# Nanobody mutations at a helical surface of a rhodanese domain protein

The nanobody covers a mostly helical surface of the rhodanese domain protein from Clostridium tyrobutyricum, where a patch of isoleucines lies among acidic side chains and lysines. All structures and binding effects described here are computed predictions, and none has been measured.

Target sequence: MKHFRIITDKELKKLLEGPRPPILIDVRDNDEFCKGHIKTSKNIPIEDFEDAIKKMKLNNNAIIVVYCKTGKSSLIACNILKDLGFKKIYNFRGIDNWHYKLKCN

Starting nanobody sequence: EVQLVESGGGLVQPGGSLTLSCAASGFNVFARNMAWYRQAPGKKRELVAGISLFGDTKYMDSVKGRFTISRDNAKNSVYLQMNSLRAEDTAVYYCARLKGKEGKFDGRVDSWGQGTLVTVSS

Here is the predicted structure of the unmutated complex.
């Protein structure tokens, strides 16, 4: 079992407001994303995640934060990122841990 | 490039066992729903067993309790352990990657292996 650094909403907010904000990825379905998501998130549903990440051609030192509805899909995404060679992976788990404003589409 | 390479098929007597292997390249087997299908001569290809990206499994009724699907992260492989084999299990077995959403097995197969022949005969 792989464990990834779990990040709180307070820590994530600090990172997002900092000088080098992380790449923030919501792996929920697009319908859920449109109902409300953390501002700056990219929506990449979990079934598309590996292919989409490879196409982005990101540097392995990119800071990536992943979240989903309950934490189940975000853990799968984190494992994919590790296998692709990313070094700075944070698991926010479920969006219900976010206690600040959400952006709606 | 996505590739699925099956192995482990062969001739076996009724009541015997075989383990089929599917070595995957070009993607992570834990990132997708994976399945084994089989096709007997003159019959339609049918789902035998599936394993979702979450690890949930599904089996056709006639193989429940006899077949087990599993995955290995280190070898990036999917397996089908087949026990108590019967003549009706004779078929070409195919490894498949599925397009289904969130662990559902209702999506199209987007990649097939070449198949491995299993013959169950006295």

Residues are numbered sequentially along each chain, without an antibody numbering scheme. In the starting model, the binder's first loop, CDR1, makes backbone hydrogen bonds from Gly26 to target Lys54 and from Asn28 to target Glu50. Asn28 also hydrogen-bonds to target Asp83, and binder Ala31 rests against target Glu50 and Ile80. In CDR2, Leu53 and Phe54 together cover target Ile46, Lys72 and Ile76. In CDR3, Glu102 lies near the like charge of target Asp29.

Each mutant is compared with its parent, the best design up to that point.

## Leu53Val

On a first pass, Leu53Val seems to hurt predicted binding badly. In the parent, this CDR2 leucine lies against target Ile46 and Ile76, whereas the mutant cannot be placed reliably on the target. Valine is also hydrophobic but is a carbon shorter, so it may fail to reach the isoleucines. The starting design remains the parent.

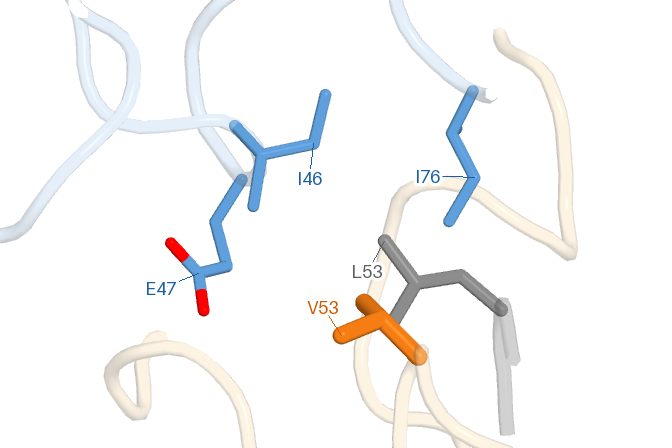
Leu53Val is shown with target Ile46, Glu47 and Ile76, with the old side chain in gray, the new one in orange and target residues in blue. Each close-up shows one of several predicted models, with close polar atoms joined by dashes; some don't hold up in repeat predictions, and the text doesn't count them.

## Phe27Glu/Phe54Asp

Modeling suggests that, with Phe27Glu/Phe54Asp, the binder loses much of its affinity for the target. Phe27 in CDR1 only grazes target Glu50 and Lys54, while Phe54 in CDR2 sits against target Lys72 and Ile76. The mutant has no dependable binding geometry. Trading aromatic rings for carboxylates plausibly removes packing and brings negative charge to an already acidic surface, but the two effects cannot be assigned separately. Neither mutation is kept.

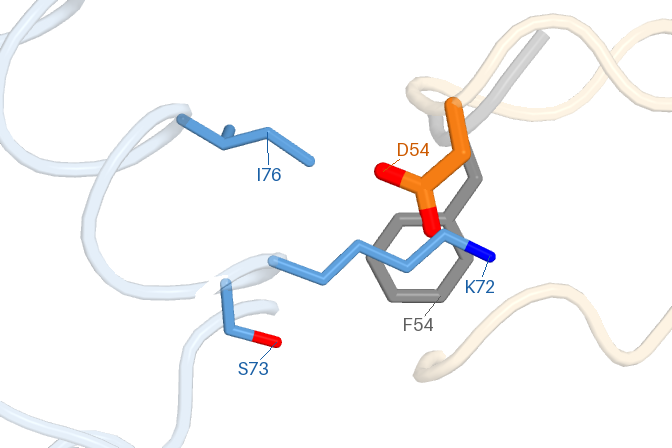
Phe54Asp is overlaid on the parent's pose beside target Lys72, Ser73 and Ile76.

## Leu53Trp

Leu53Trp is predicted to give a far poorer binder than the parent. The leucine's contacts with target Ile46 and Ile76 give way to an uncertain placement of the whole nanobody. An indole is probably too bulky for this space, which, together with the valine result, suggests a narrow preferred size range. Leucine stays.

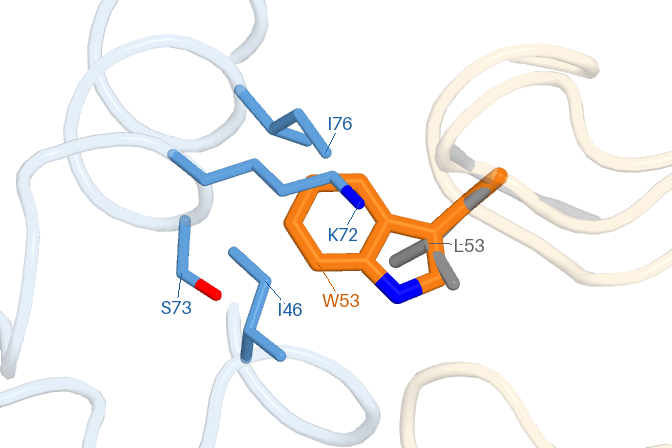
Leu53Trp is overlaid on the parent's pose among target Ile46, Lys72, Ser73 and Ile76.

## Gly26Trp/Lys101His

The main point about Gly26Trp/Lys101His is that it greatly weakens the modeled interaction. In the parent, Gly26 in CDR1 makes a backbone hydrogen bond to target Lys54, and Lys101 in CDR3 brushes target Glu47. The mutant complex is too uncertain for its contacts to be read. Tryptophan may disfavor a backbone shape that glycine allows, and histidine gives up most of a positive charge near acidic residues. Either could be responsible, and both are dropped.

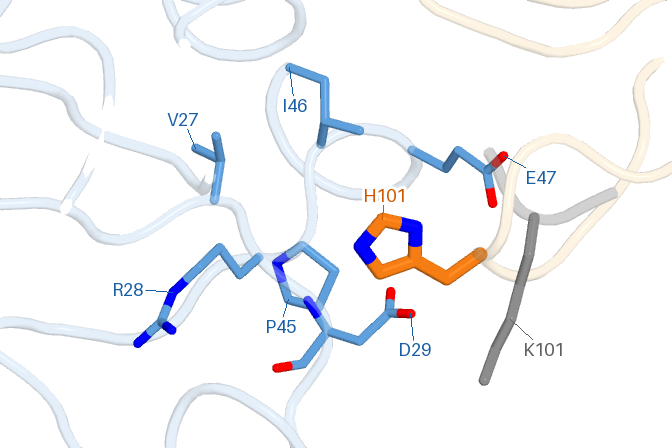
Lys101His is shown with nearby target residues, including Asp29, Ile46 and Glu47.

## Leu53Thr

The expected effect of Leu53Thr is that binding gets much weaker. No well-defined complex replaces the one in which leucine meets target Ile46 and Ile76. Threonine is as short as valine and adds a hydroxyl, so it probably lacks both the reach and the nonpolar surface that these isoleucines favor. The parent is unchanged.

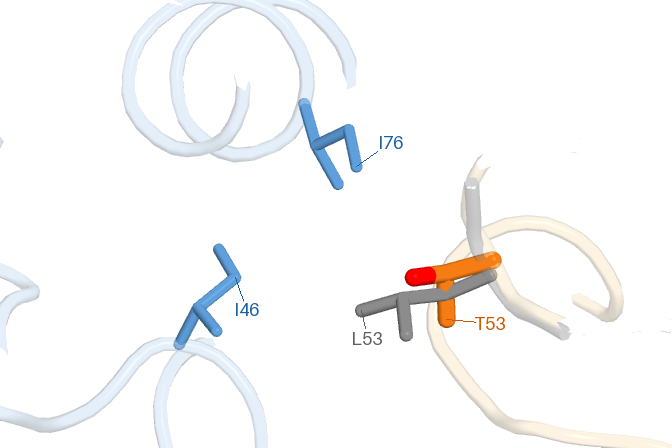
Leu53Thr is overlaid on the parent's pose next to target Ile46 and Ile76.

## Phe27Arg

At first look, Phe27Arg seems to hurt computed binding severely. The binder's phenylalanine has only marginal contact with target Glu50 and Lys54, yet the arginine mutant finds no convincing position on the target. Direct contacts do not explain so large a loss. An aromatic residue here often supports the fold of CDR1 in nanobodies, a role that would also fit the earlier result involving glutamate. Phe27 is retained.

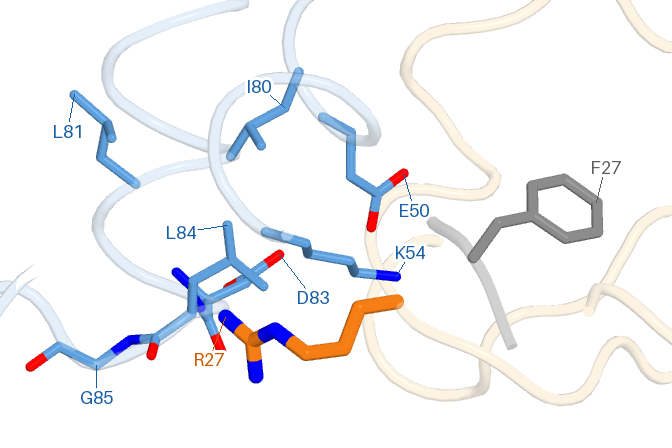
Phe27Arg is overlaid on the parent's pose near target residues including Glu50, Lys54, Ile80 and Asp83.

## Gly100Asp

Modeling suggests that the binder loses a great deal of affinity with Gly100Asp. This CDR3 glycine just reaches target Glu47 in the parent, and the mutant's binding mode is unresolved. Aspartate could be repelled by the glutamate, or the loop may need glycine's flexibility and small size. The mutation is not carried forward.

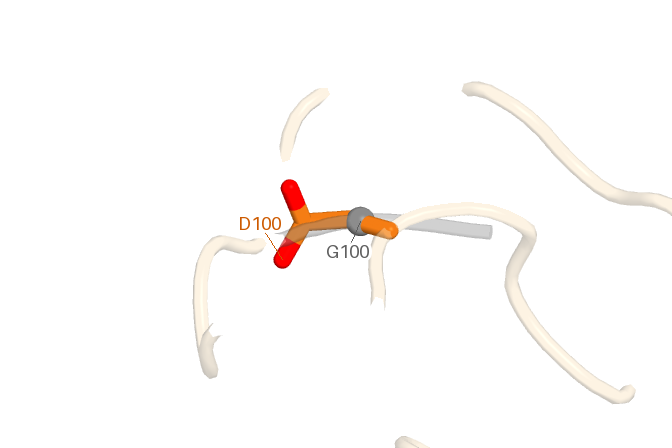
Gly100Asp is overlaid on the parent's pose, with no target residue close enough to be drawn.

## Phe30Tyr

Phe30Tyr is predicted to make a far better binder than the parent. The CDR1 phenylalanine only skims target Ile76. Tyrosine settles against target Ile76, Asn79 and Ile80, and it hydrogen-bonds to Asp83 and to the backbone of Asn79 and Ile80. The added hydroxyl appears to anchor the ring where the hydrophobic patch meets polar groups.

Other contacts shift as well. Binder Asn28 gives up its hydrogen bond to target Asp83 and gains packing and a further hydrogen bond with target Glu50, while binder Arg97 forms a salt bridge with target Asp51. This mutant becomes the parent.

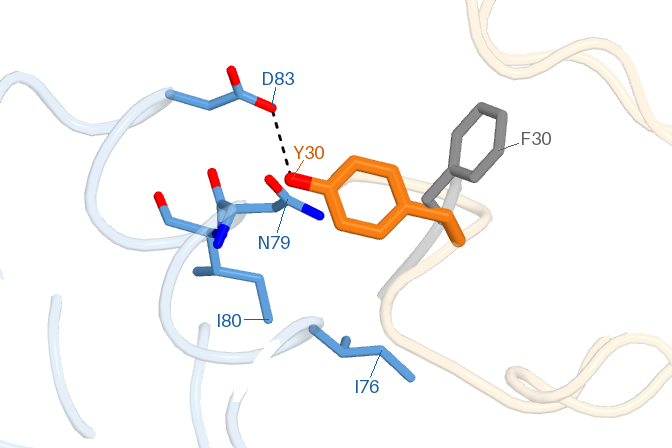
Phe30Tyr is shown with target Ile76, Asn79, Ile80 and Asp83.

## Phe54Ile/Arg97Tyr

What matters about Phe54Ile/Arg97Tyr is that it sharply weakens the predicted interaction. Where the CDR2 phenylalanine lies firmly against target Lys72 and Ile76, isoleucine makes only glancing contact with them and with Ser73. In CDR3, tyrosine loses the arginine's salt bridge to target Asp51 and finds no lasting partner.

Elsewhere, binder Gly26 loses its bond to target Lys54, and binder Ala31 leaves target Glu50. Binder Arg32 trades a hydrogen bond to the target Glu47 backbone for a salt bridge with Glu50, and binder Leu53 gains contact with Glu47. Loss of the broad aromatic face is a plausible cause of the decline, though this pair does not isolate it. Neither mutation is kept.

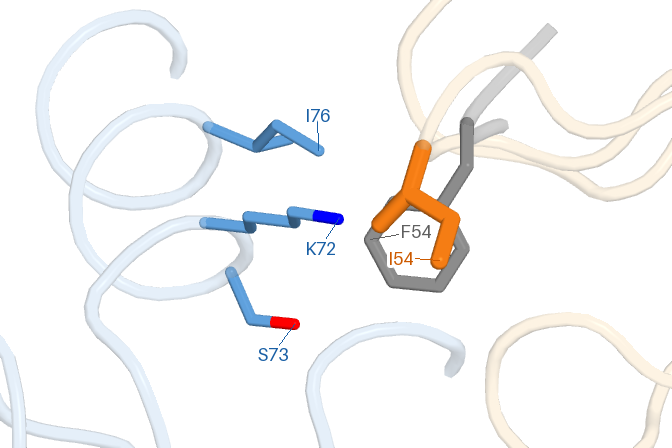
Phe54Ile is shown with target Lys72, Ser73 and Ile76.

## Tyr30Arg/Lys101His

The computed effect of Tyr30Arg/Lys101His is that binding gets far weaker. In this parent, Tyr30 engages target Ile76, Asn79, Ile80 and Asp83, and binder Lys101 lies against target Asp29 in a salt bridge. The mutant yields no trustworthy arrangement. A flexible, charged arginine is unlikely to reproduce the ring's fit, and histidine is a poor substitute in a salt bridge, so both may contribute. The parent stands.

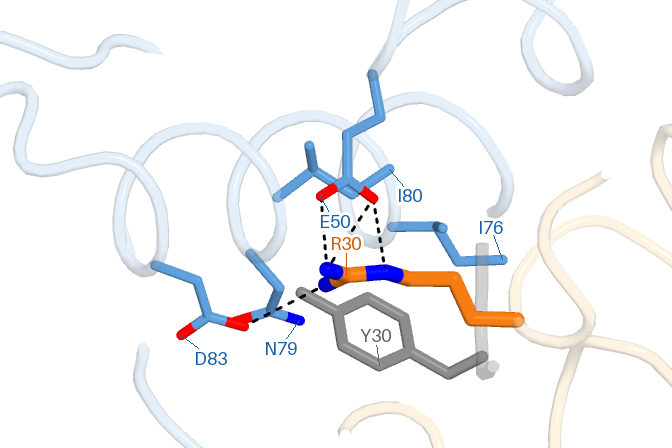
Tyr30Arg is shown with target Glu50, Ile76, Asn79, Ile80 and Asp83.

## Asn28Leu/Gly103Val

In brief, Asn28Leu/Gly103Val seems to help predicted binding. At binder position 28, leucine keeps the backbone hydrogen bond and packing with target Glu50, gives up asparagine's other hydrogen bond to it, and adds contact with target Ile80 and Asp83. Position 103 in CDR3 has no persistent target contact as either glycine or valine.

Binder Leu53 gains contact with target Glu47. Meanwhile Tyr30 loses its packing with target Ile76, Ala31 its packing with target Glu50, and Arg32 its bond to the target Glu47 backbone. Better hydrophobic cover of Ile80 may account for the gain, but valine could also act through the shape of CDR3. Both mutations pass into the new parent.

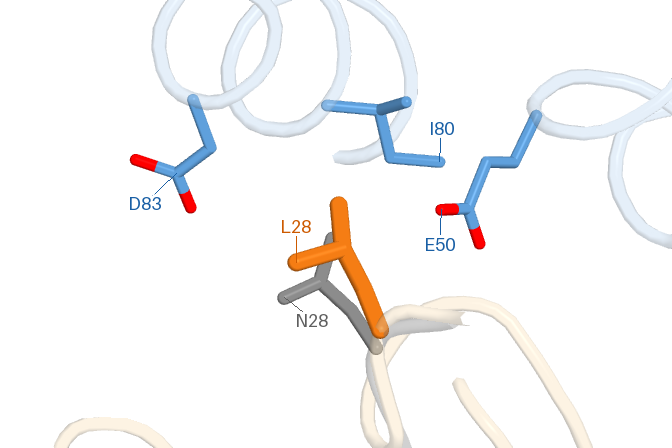
Asn28Leu is shown with target Glu50, Ile80 and Asp83.

## Gly100Phe/Lys101Tyr

Modeling suggests that Gly100Phe/Lys101Tyr costs the binder much of its affinity. In the parent, Gly100 lightly contacts target Glu47, while Lys101 rests on Glu47 and forms a salt bridge with target Asp29. The mutant cannot be positioned with any certainty. Adjacent aromatic rings may crowd this part of CDR3, and the charge pair is removed. Since aspartate at position 100 also fares badly, a need for glycine could underlie both results. The pair is discarded.

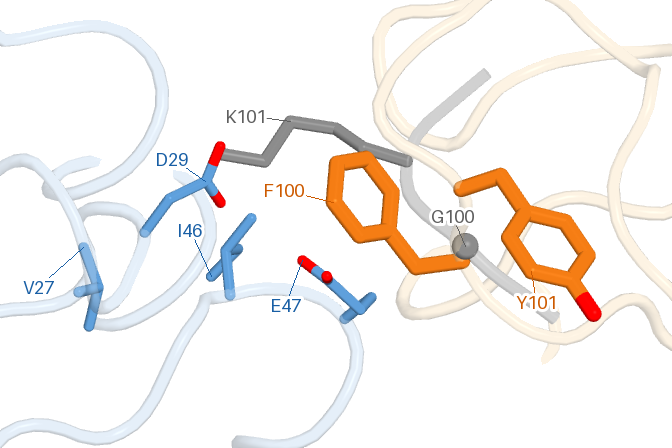
Gly100Phe and Lys101Tyr are overlaid on the parent's pose with target Val27, Asp29, Ile46 and Glu47.

## Arg108Glu

Arg108Glu leaves the binder about on par with the parent in predicted affinity. Neither side chain at this CDR3 position makes sustained contact with the target. The charge reversal is presumably tolerated because it lies away from the acidic surface. The parent keeps arginine.

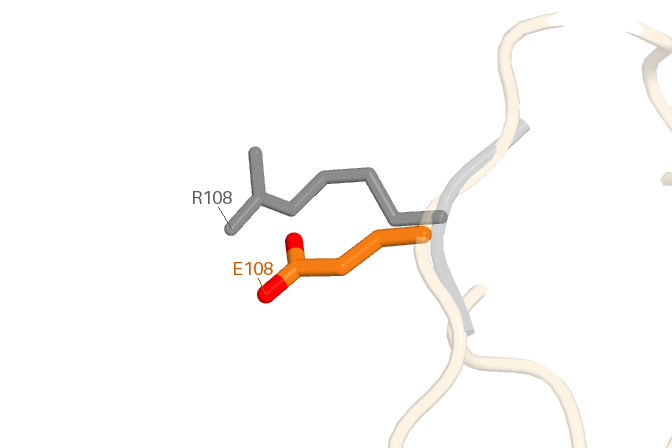
Arg108Glu is shown with no target residue near enough to be drawn.

## Leu53Ile

The thing to know about Leu53Ile is that it leaves the modeled strength of the interaction about the same. Leucine in the current parent contacts target Ile46 and Glu47. Isoleucine keeps both and adds target Ile76, which binder Tyr30 also regains, but these additions bring no clear benefit. Isoleucine branches near the backbone as valine and threonine do, so their losses more likely reflect short length than branching, although they belong to an earlier parent. Leucine is retained.

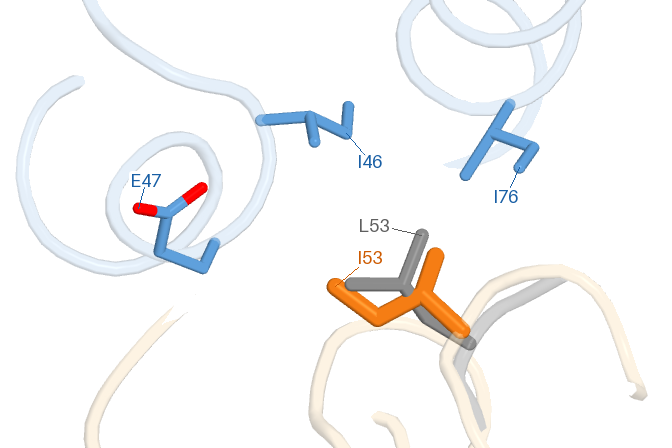
Leu53Ile is shown with target Ile46, Glu47 and Ile76.

## Leu53Met

The expected effect of Leu53Met is that binding gets neither appreciably stronger nor weaker. Methionine preserves leucine's contacts with target Ile46 and Glu47 and reaches Ile76, and binder Tyr30 again recovers its contact with that isoleucine. A nonpolar side chain of roughly leucine's volume appears sufficient, with some freedom in shape. The parent does not change.

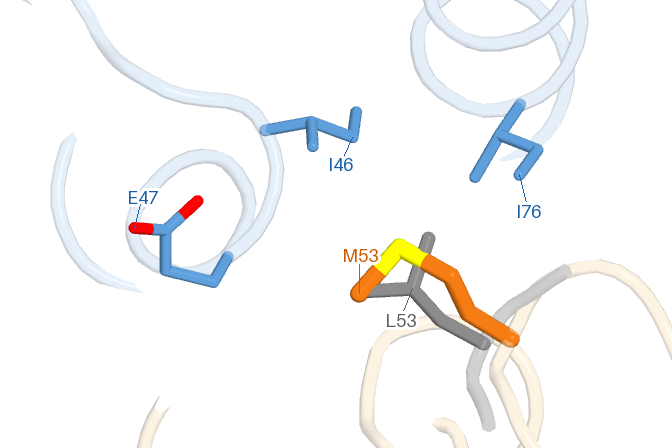
Leu53Met is shown with target Ile46, Glu47 and Ile76.

## Arg97Gln

On a quick reading, Arg97Gln seems neutral for predicted binding. In this parent the CDR3 arginine has only slight contact with target Asp51, and glutamine has no stable target partner. Binder Arg32 gains packing and a salt bridge with target Glu50, which may offset any small loss. This tolerance hints that Phe54Ile is the more harmful half of Phe54Ile/Arg97Tyr, though both the parent and the replacement differ. Arg97 stays.

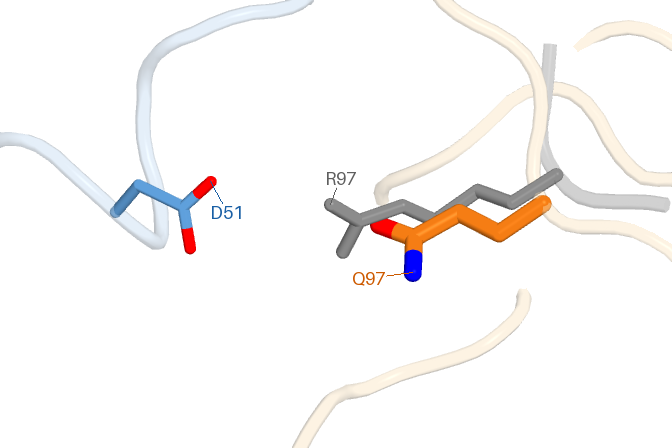
Arg97Gln is shown with target Asp51.

## Leu28Ile/Ala31Leu

Modeling suggests that, with Leu28Ile/Ala31Leu, the binder's affinity falls steeply. In the parent, Leu28 lies against target Glu50, Ile80 and Asp83 and makes a backbone hydrogen bond to Glu50, while Ala31 also meets Ile80. The mutant has no credible bound structure. A larger residue at position 31 may overfill the space around Ile80, or the altered branching at 28 may disturb CDR1. Neither mutation is adopted.

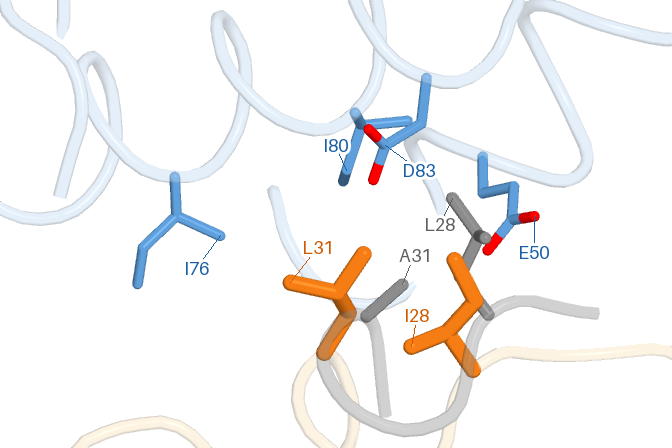
Leu28Ile and Ala31Leu are shown with target Glu50, Ile76, Ile80 and Asp83.

## Arg32His

Arg32His is predicted to give a better binder than the parent. The CDR1 arginine forms a salt bridge with target Asp51, whereas histidine hydrogen-bonds to target Glu50. Binder Arg97 takes over the salt bridge with Asp51, although binder Asp110 now also sits near that like charge. The shorter histidine may let the neighboring target carboxylates each have a partner without two arginines competing for one of them. The mutation is carried forward.

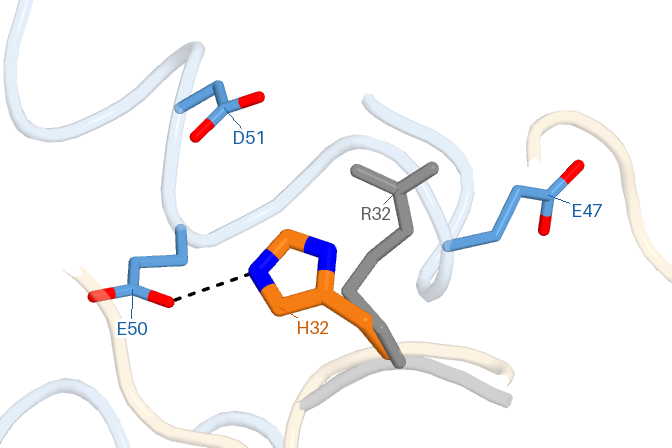
Arg32His is shown with target Glu47, Glu50 and Asp51.

## The resulting nanobody

The best design of the series carries Asn28Leu/Phe30Tyr/Arg32His/Gly103Val. It is predicted to bind far better than the starting nanobody, and its interface is modeled with confidence.

Final nanobody sequence: EVQLVESGGGLVQPGGSLTLSCAASGFLVYAHNMAWYRQAPGKKRELVAGISLFGDTKYMDSVKGRFTISRDNAKNSVYLQMNSLRAEDTAVYYCARLKGKEVKFDGRVDSWGQGTLVTVSS

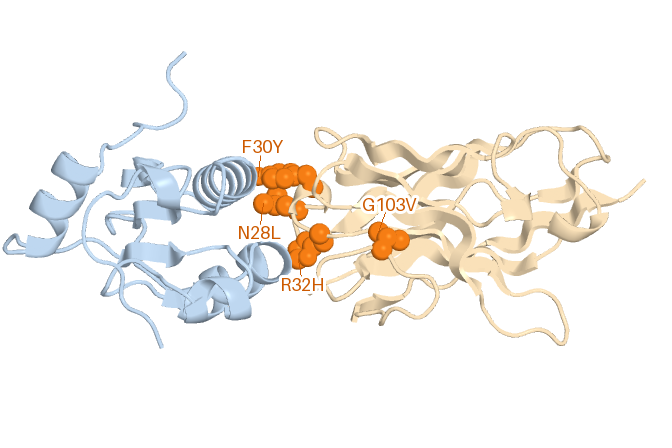
The whole final complex is shown with the target in pale blue, the binder in pale orange and the side chains that differ from the start as orange spheres.

## What the target favors in a binder

The predictions favor a CDR1 that covers target Ile80 and hydrogen-bonds to the polar groups around it. Tyrosine at binder position 30 has the clearest support, combining a ring for packing with a hydroxyl near target Asp83. Histidine at 32, paired with target Glu50, is preferred over arginine. Leucine at 28, a small alanine at 31 and glycine at 26 complete this face, though the evidence for each comes from paired mutations, as it does for Val103 outside the interface.

In CDR2, the models favor a medium-sized hydrophobic residue at 53 against target Ile46, whether leucine, isoleucine or methionine. Paired mutations also support keeping phenylalanine at 54 over target Lys72 and Ile76. In CDR3, the favored arrangement is glycine at 100 followed by a lysine that reaches target Asp29. Arg97 pairs with target Asp51 in the final design, although glutamine is tolerated there before His32 is introduced.

The changes to avoid, on these predictions, are short or very bulky residues at binder position 53, a charged replacement for Phe27, new acidic side chains facing the target, and added bulk at positions 26, 31 and 100. Light contact with the target does not make a position safe to change, since replacing either Phe27 or Gly100 alone causes a large loss in predicted binding.